Interviewer: How does the starting design, an 85-residue minibinder, sit on its target, a DUF4177 domain-containing protein from Actinomycetes?

Target sequence: MEAAIFKYEFATVEWLWDQETIRVNMVGGNERRFSGSYDRLVAVLSELGDQGWDVATCAATGNWLFWTLRRQH

Starting binder: SIKLVEKINMTKEEAEEFIKTVRELGKKGIIPIESQALLEKPGKDEDSIVAIFVAIIRFKGKRYQLLVPIKKSKTAVLYILKLSN

Structure prediction before any mutation:
């Protein structure tokens, strides 16, 4: 008799090519910024993966890479 | 989850051949591609990234994020991250 309501959390990870900057945003407005390299970008994504996040979408345009991430409660 | 499973240093030529192969197999439906982009821009110096390929593919029932930055110095890296599902 247990009812489960699936809720998803969403986050974004952005790579700003010209600035070599990573932006991580989660629901609630808490943005984190990292400067670095593609090695750091991959590490950031992997750390989020360790926290249960998964990639929902990846898009790219101009000087910008954009991931949407999801995590099920 | 998101887990780095491969980081492969390669030449620009090797990276371009890899990208071409992924795209060709995607068109044939052999490796389904959920998303992809190839971006290019001029570089100012040898360490500048002048191209980047990103793609999410399905291979043997698993999802992978491919990320291939290419430098003006004609070196590149292939990152493969295993995703969930």
């Amino acid at each position: 008799m247990e009812a489960a309501i699936f809720k998803y959390e969403f986050a974004t990870v952005e790579w700003l090519w010209d600035q070599e900057t990573i932006r991580v945003n989660m629901v609630g407005g808490n943005e984190r910024r990292f400067s670095g390299s593609y090695d750091r970008l991959v590490a950031v994504l992997s750390e989020l993966g360790d926290q249960g996040w998964d990639v929902a979408t990846c898009a790219a345009t101009g000087n910008w890479l954009f991931w949407t991430l999801r995590r099920q409660h | 989850s998101i887990k780095l499973v491969e980081k492969i240093n390669m030449t620009k030529e090797e990276a371009e051949e890899f990208i071409k192969t992924v795209r060709e197999l995607g068109k044939k439906g052999i490796i389904p591609i959920e998303s992809q982009a190839l971006l290019e821009k001029p570089g100012k110096d040898e360490d500048s990234i002048v191209a980047i390929f990103v793609a999410i593919i399905r291979f043997k029932g698993k999802r992978y994020q491919l990320l291939v930055p290419i430098k003006k110095s004609k070196t590149a890296v292939l990152y493969i991250l295993k995703l969930s599902n």

Designer: Every structure and binding effect here comes from computation rather than measurement. The binder lays its strands across a largely hydrophobic face that includes target Trp17, Tyr38, Val42 and Leu65. Binder Lys7, Lys41 and Arg63 add salt bridges to target Asp39, Asp18 and Asp54, respectively.

Interviewer: Binder Ile49, in a loop, rests against target Trp17 and Tyr38. What does I49P do?

Designer: The calculation is indifferent, so the starting design remains the current lead. Proline only grazes target Tyr38, binder Leu67 loses that ring, and binder Ser35 loses its hydrogen bond to the target backbone. The contacts don't explain why this costs so little.

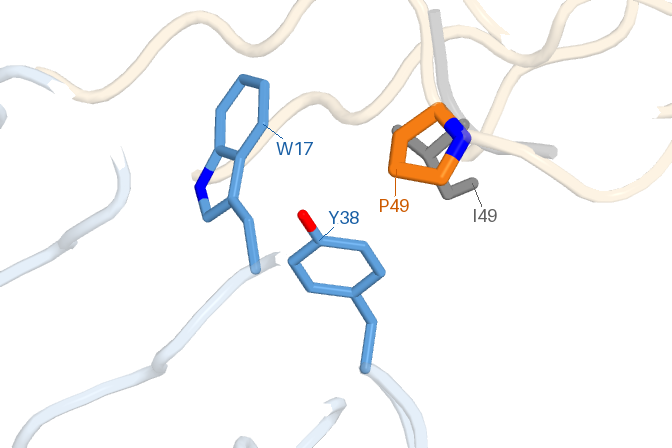
I49P beside target Trp17 and Tyr38, with the old side chain gray, the new one orange and target residues blue. Dashes in these pictures mark polar contacts in a single prediction; some don't hold up in repeat predictions, and the text doesn't count them.

Interviewer: On the first strand, binder Ile2 touches target Leu45, Gly49, Trp53, Asp54 and Val55. How about I2R?

Designer: It is strongly disfavored, and no reliable binding arrangement emerges. Arginine probably pays heavily for bringing a charge into a mostly nonpolar pocket, even with an aspartate nearby.

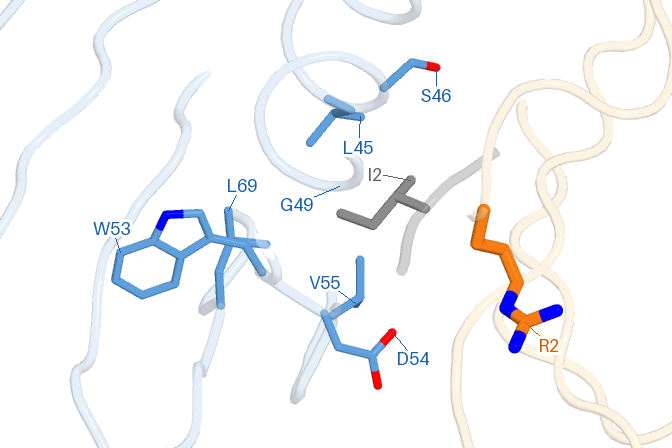
I2R laid onto the earlier design's pose, near target Leu45, Trp53, Asp54 and Val55.

Interviewer: And A37S, on the second strand, where the alanine just brushes target Ala60?

Designer: The prediction hardly moves, and alanine stays. Serine makes the same faint contact, so its hydroxyl seems to add little.

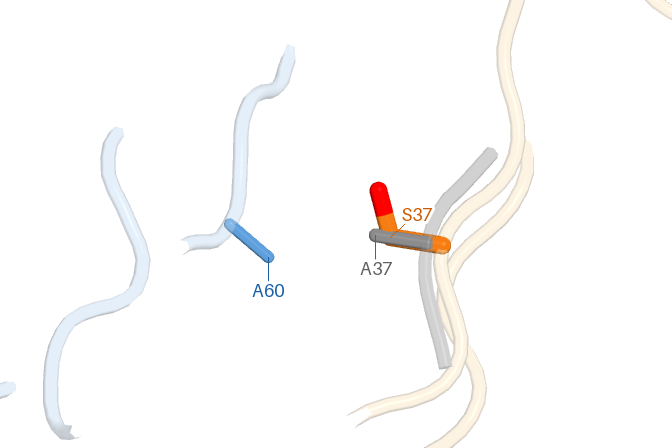
A37S next to target Ala60.

Interviewer: Binder Leu67, on the fourth strand, leans on target Tyr38. What happens with L67F?

Designer: The calculation favors it, making this variant the current lead. The ring reaches target Trp15, Tyr38, Leu41, Val42 and Leu65, while binder Ile49 and Ile52 also gain contact with that tryptophan. Filling this hydrophobic hollow likely outweighs a few contacts lost elsewhere.

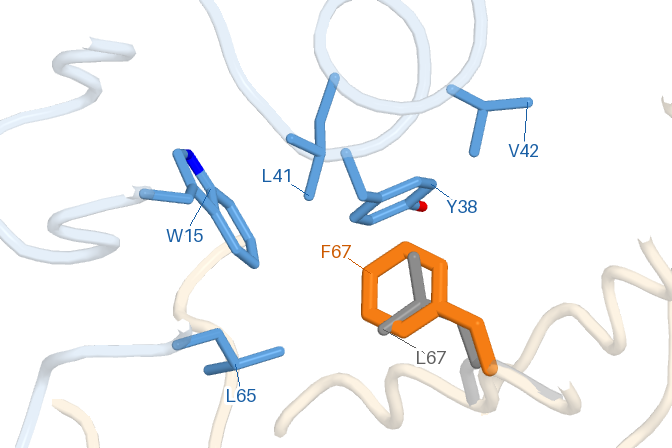
L67F among target Trp15, Tyr38, Leu41, Val42 and Leu65.

Interviewer: Binder Lys41, on the second strand, now touches target Trp17 and Asn63 and pairs with Asp18. What about K41R?

Designer: It comes out about even, so lysine stays. Arginine keeps only the tryptophan contact, which suggests the salt bridge contributes little here.

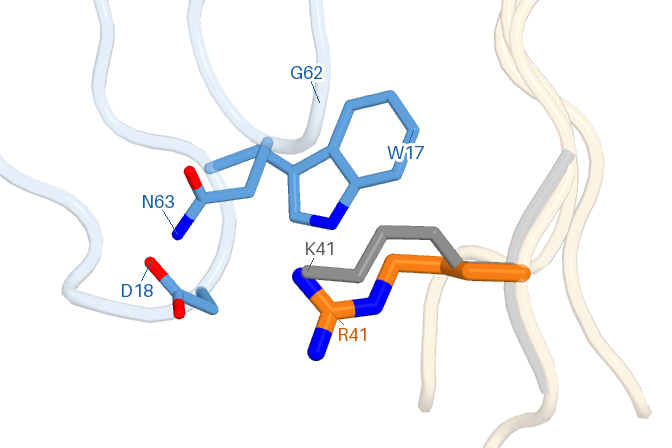
K41R near target Trp17, Asp18 and Asn63.

Interviewer: I52F/F67L moves the ring from the hollow to the third strand, where binder Ile52 meets target Trp15, Trp17 and Leu65. How does that fare?

Designer: The pair is heavily disfavored. Binder Phe52 keeps those partners and adds target Tyr38, but binder Leu67 only skims the surface. Lost packing in the hollow and awkward bulk at position 52 could both contribute.

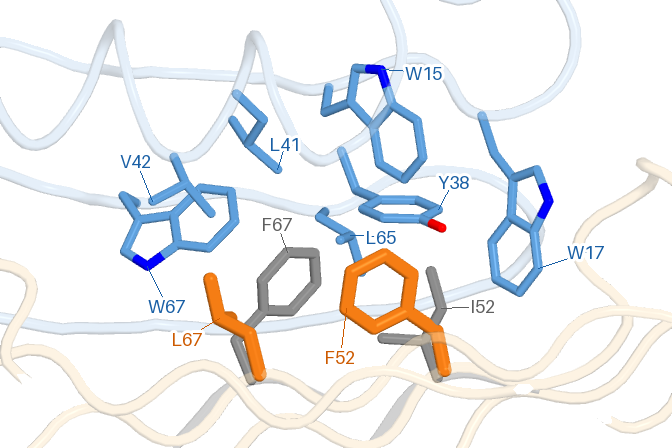
I52F/F67L with target Trp15, Trp17, Tyr38, Val42 and Leu65.

Interviewer: Binder Gln65 touches target Cys58 and hydrogen-bonds to target Trp67, while binder Leu83, on the fifth strand, contacts target Val55. What comes of Q65N/L83F?

Designer: The calculation disfavors it sharply and cannot place the binder with confidence. Asparagine may be too short for the hydrogen bond, or phenylalanine too large for its site; the effects can't be separated.

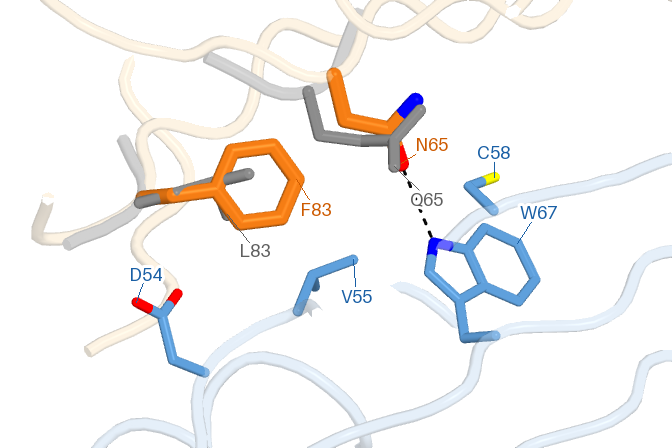
Q65N/L83F with target Asp54, Val55, Cys58 and Trp67.

Interviewer: K41R/I56E combines the arginine swap beside target Trp17 and Asp18 with a change at binder Ile56, which lies against target Thr57 and Cys58. The result?

Designer: This variant is disfavored. Arginine keeps the salt bridge, but glutamate scarcely reaches target Ala56, and binder Gln65 loses its hold on target Trp67. Since K41R alone is neutral, the likely cause is trading a hydrophobic contact for a charge at position 56.

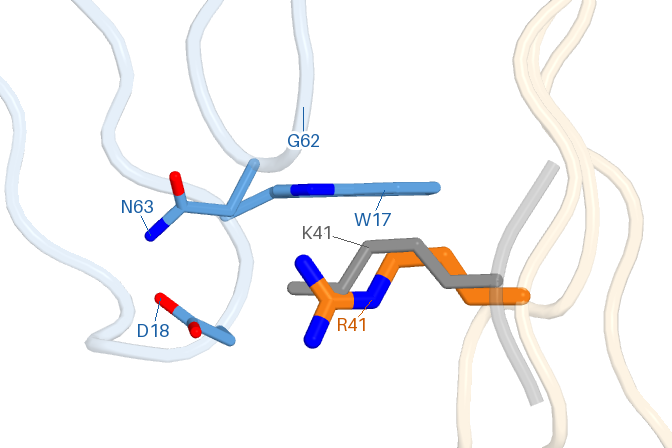
The K41R swap of this pair, near target Trp17, Asp18 and Asn63.

Interviewer: Binder Arg63 pairs with target Asp54 and bonds to the Val55 backbone, though close to target Arg70. Binder Tyr79 touches target Tyr38 and Val42 and hydrogen-bonds to Asp39. What of R63Q/Y79M?

Designer: The calculation disfavors it. Glutamine finds no lasting partner, methionine retains only target Tyr38, and the binder's third strand loses some packing. Easing the repulsion between arginines and gaining backbone hydrogen bonds elsewhere apparently cannot compensate, though neither swap can be blamed alone.

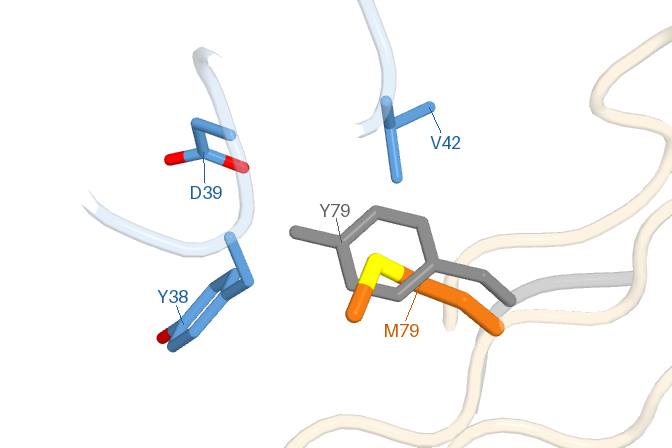
Y79M beside target Tyr38, Asp39 and Val42.

Interviewer: F67Y adds a hydroxyl to the ring sitting among target Trp15, Tyr38, Leu41, Val42 and Leu65. Does that matter?

Designer: It is disfavored by a wide margin. Tyrosine loses target Trp15 and Leu65. Burying a hydroxyl without a hydrogen-bond partner is costly, which may shift the ring out of place.

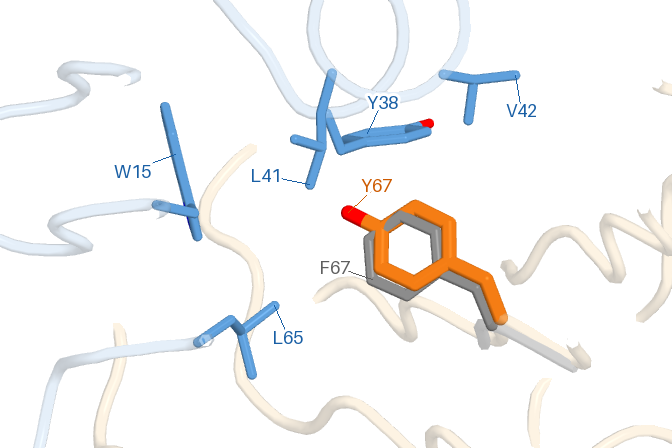
F67Y among target Trp15, Tyr38, Leu41, Val42 and Leu65.

Interviewer: Binder Ile52 sits against target Trp15, Trp17 and Leu65, while binder Leu81 lightly contacts target Val42 and Leu45. What does I52W/L81E give?

Designer: A strongly disfavored variant with no dependable pose. Tryptophan could crowd its neighbors, and glutamate would face a nonpolar stretch of helix. Either might be enough.

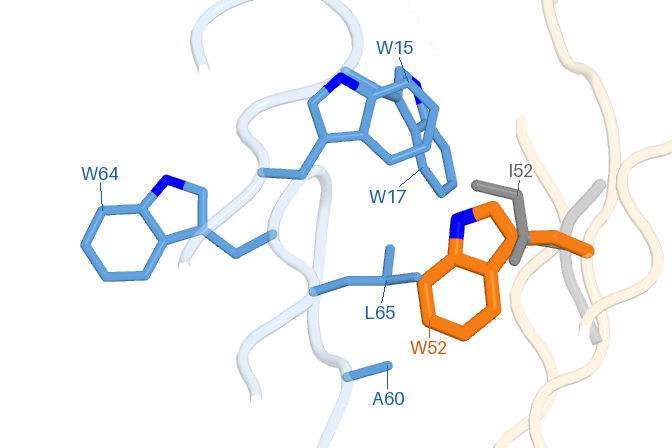
I52W laid onto the earlier design's pose, near target Trp15, Trp17 and Leu65.

Interviewer: Binder Pro69, on the fourth strand, rests on target Tyr38. How does P69V do?

Designer: It is favored and joins Phe67 in the current lead. Valine keeps the contact, and binder Lys71 gains a hydrogen bond to the same tyrosine. Valine suits a strand better than proline, which lacks a backbone NH, so it may position its neighbors better.

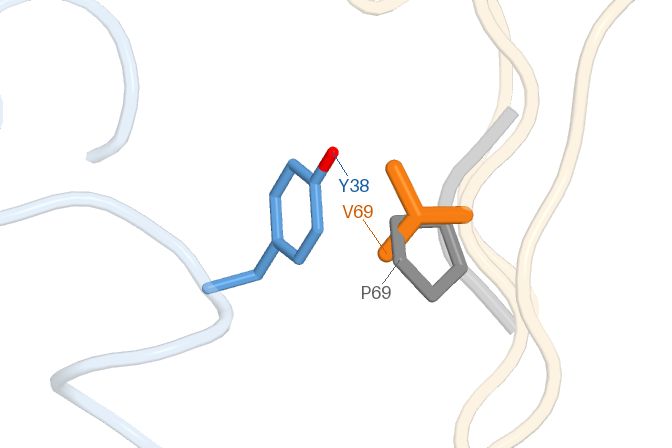
P69V beside target Tyr38.

Interviewer: What about I52K, replacing the isoleucine against target Trp15, Trp17 and Leu65?

Designer: The calculation strongly disfavors it. Lysine hydrogen-bonds to target Tyr38 and the Asn63 backbone but leaves both tryptophans, and binder Lys41 loses its salt bridge. The new polar bonds seem a poor exchange for hydrophobic packing.

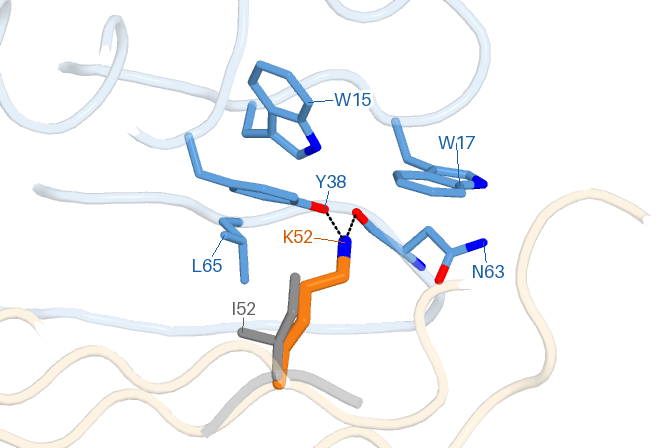
I52K with target Trp15, Trp17, Tyr38, Asn63 and Leu65.

Interviewer: In the current lead, binder Lys41 still contacts target Trp17 and Asp18. What does K41R do in this setting?

Designer: It is neither favored nor disfavored, and isn't carried forward. Arginine preserves both the packing and the salt bridge, so the two positive residues look interchangeable.

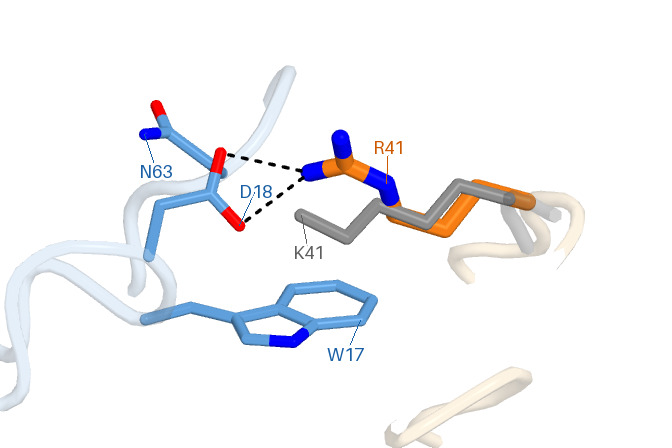
K41R alongside target Trp17, Asp18 and Asn63.

Interviewer: F67L/Y79F replaces the ring in the hollow by target Trp15 and Leu41, and removes the hydroxyl that bonds to target Asp39. How does it come out?

Designer: The calculation favors it, and both swaps enter the current lead. Binder Phe79 still touches target Tyr38 and Val42, while binder Leu67 makes only glancing contacts. Elsewhere, binder Leu39 and Val54 gain target Leu65, and binder Leu81 settles against target Leu45. The sheet may seat differently, making the ring at 67 dispensable, but the credit belongs to the pair.

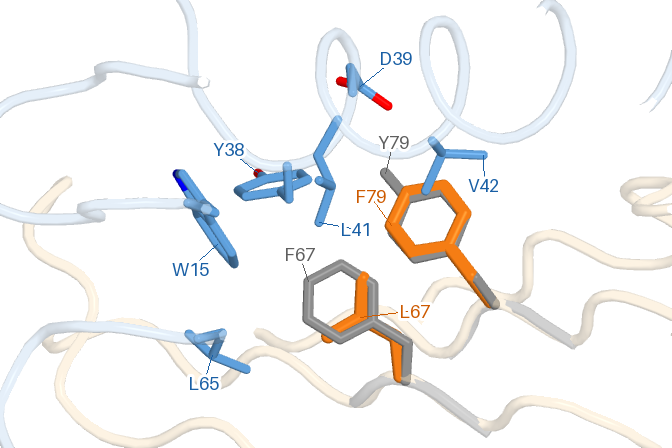
F67L/Y79F with target Trp15, Tyr38, Asp39, Leu41, Val42 and Leu65.

Interviewer: Binder Leu39, on the second strand, covers target Ala60, Thr61 and Leu65, and binder Phe79 meets target Tyr38 and Val42. What about L39N/F79Y?

Designer: It is heavily disfavored. Asparagine keeps target Ala60 and bonds to the Gly62 backbone but loses the other two partners, while tyrosine regains its bond to target Asp39. Losing leucine's packing is a plausible cause, though the restored hydroxyl may also contribute.

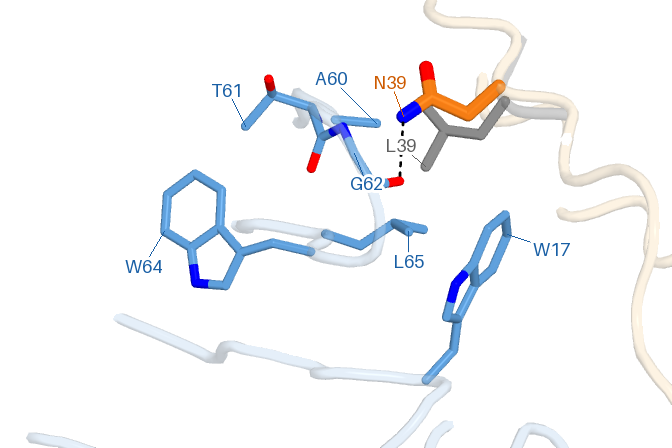
L39N near target Ala60, Thr61, Gly62 and Leu65.

Interviewer: Which design is best overall?

Designer: The one carrying P69V/Y79F, with position 67 back at its original leucine. The calculation favors it greatly over the start, and its interface is predicted with confidence.

Final binder: SIKLVEKINMTKEEAEEFIKTVRELGKKGIIPIESQALLEKPGKDEDSIVAIFVAIIRFKGKRYQLLVVIKKSKTAVLFILKLSN

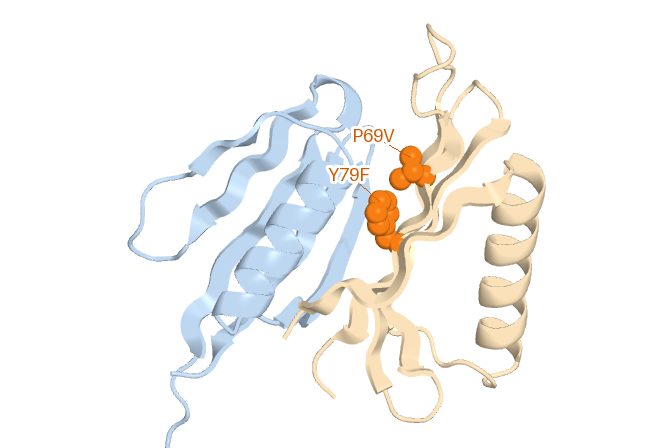
The final complex, with the target pale blue, the binder pale orange and side chains that differ from the start as orange spheres.

Interviewer: So what does this target want from a binder?

Designer: The predictions favor a sheet with a broad, well-fitted hydrophobic face. Binder Ile2 fills the pocket by target Leu45 and Trp53, binder Ile52 meets target Trp15 and Trp17, and binder Leu39, Val54 and Ile56 cover the target's strands. Around target Tyr38 and Val42, they favor binder Val69 with Leu67 and Phe79 together. Phenylalanine at 67 helps when binder Tyr79 is present, so those positions are best judged jointly.

The favored designs also keep polar contacts: binder Lys7 and Arg63 with target Asp39 and Asp54, binder Gln65 with target Trp67, and binder Lys71 with target Tyr38. The binder tolerates serine at 37, arginine at 41 and proline at 49.

The predictions argue against charge at binder positions 2, 52 and probably 56, and against a hydroxyl on the ring at 67. Paired swaps suggest, less surely, avoiding large aromatics at 52 and polar residues at 39 or 81. On this surface, an added hydrogen bond is not expected to repay lost hydrophobic packing.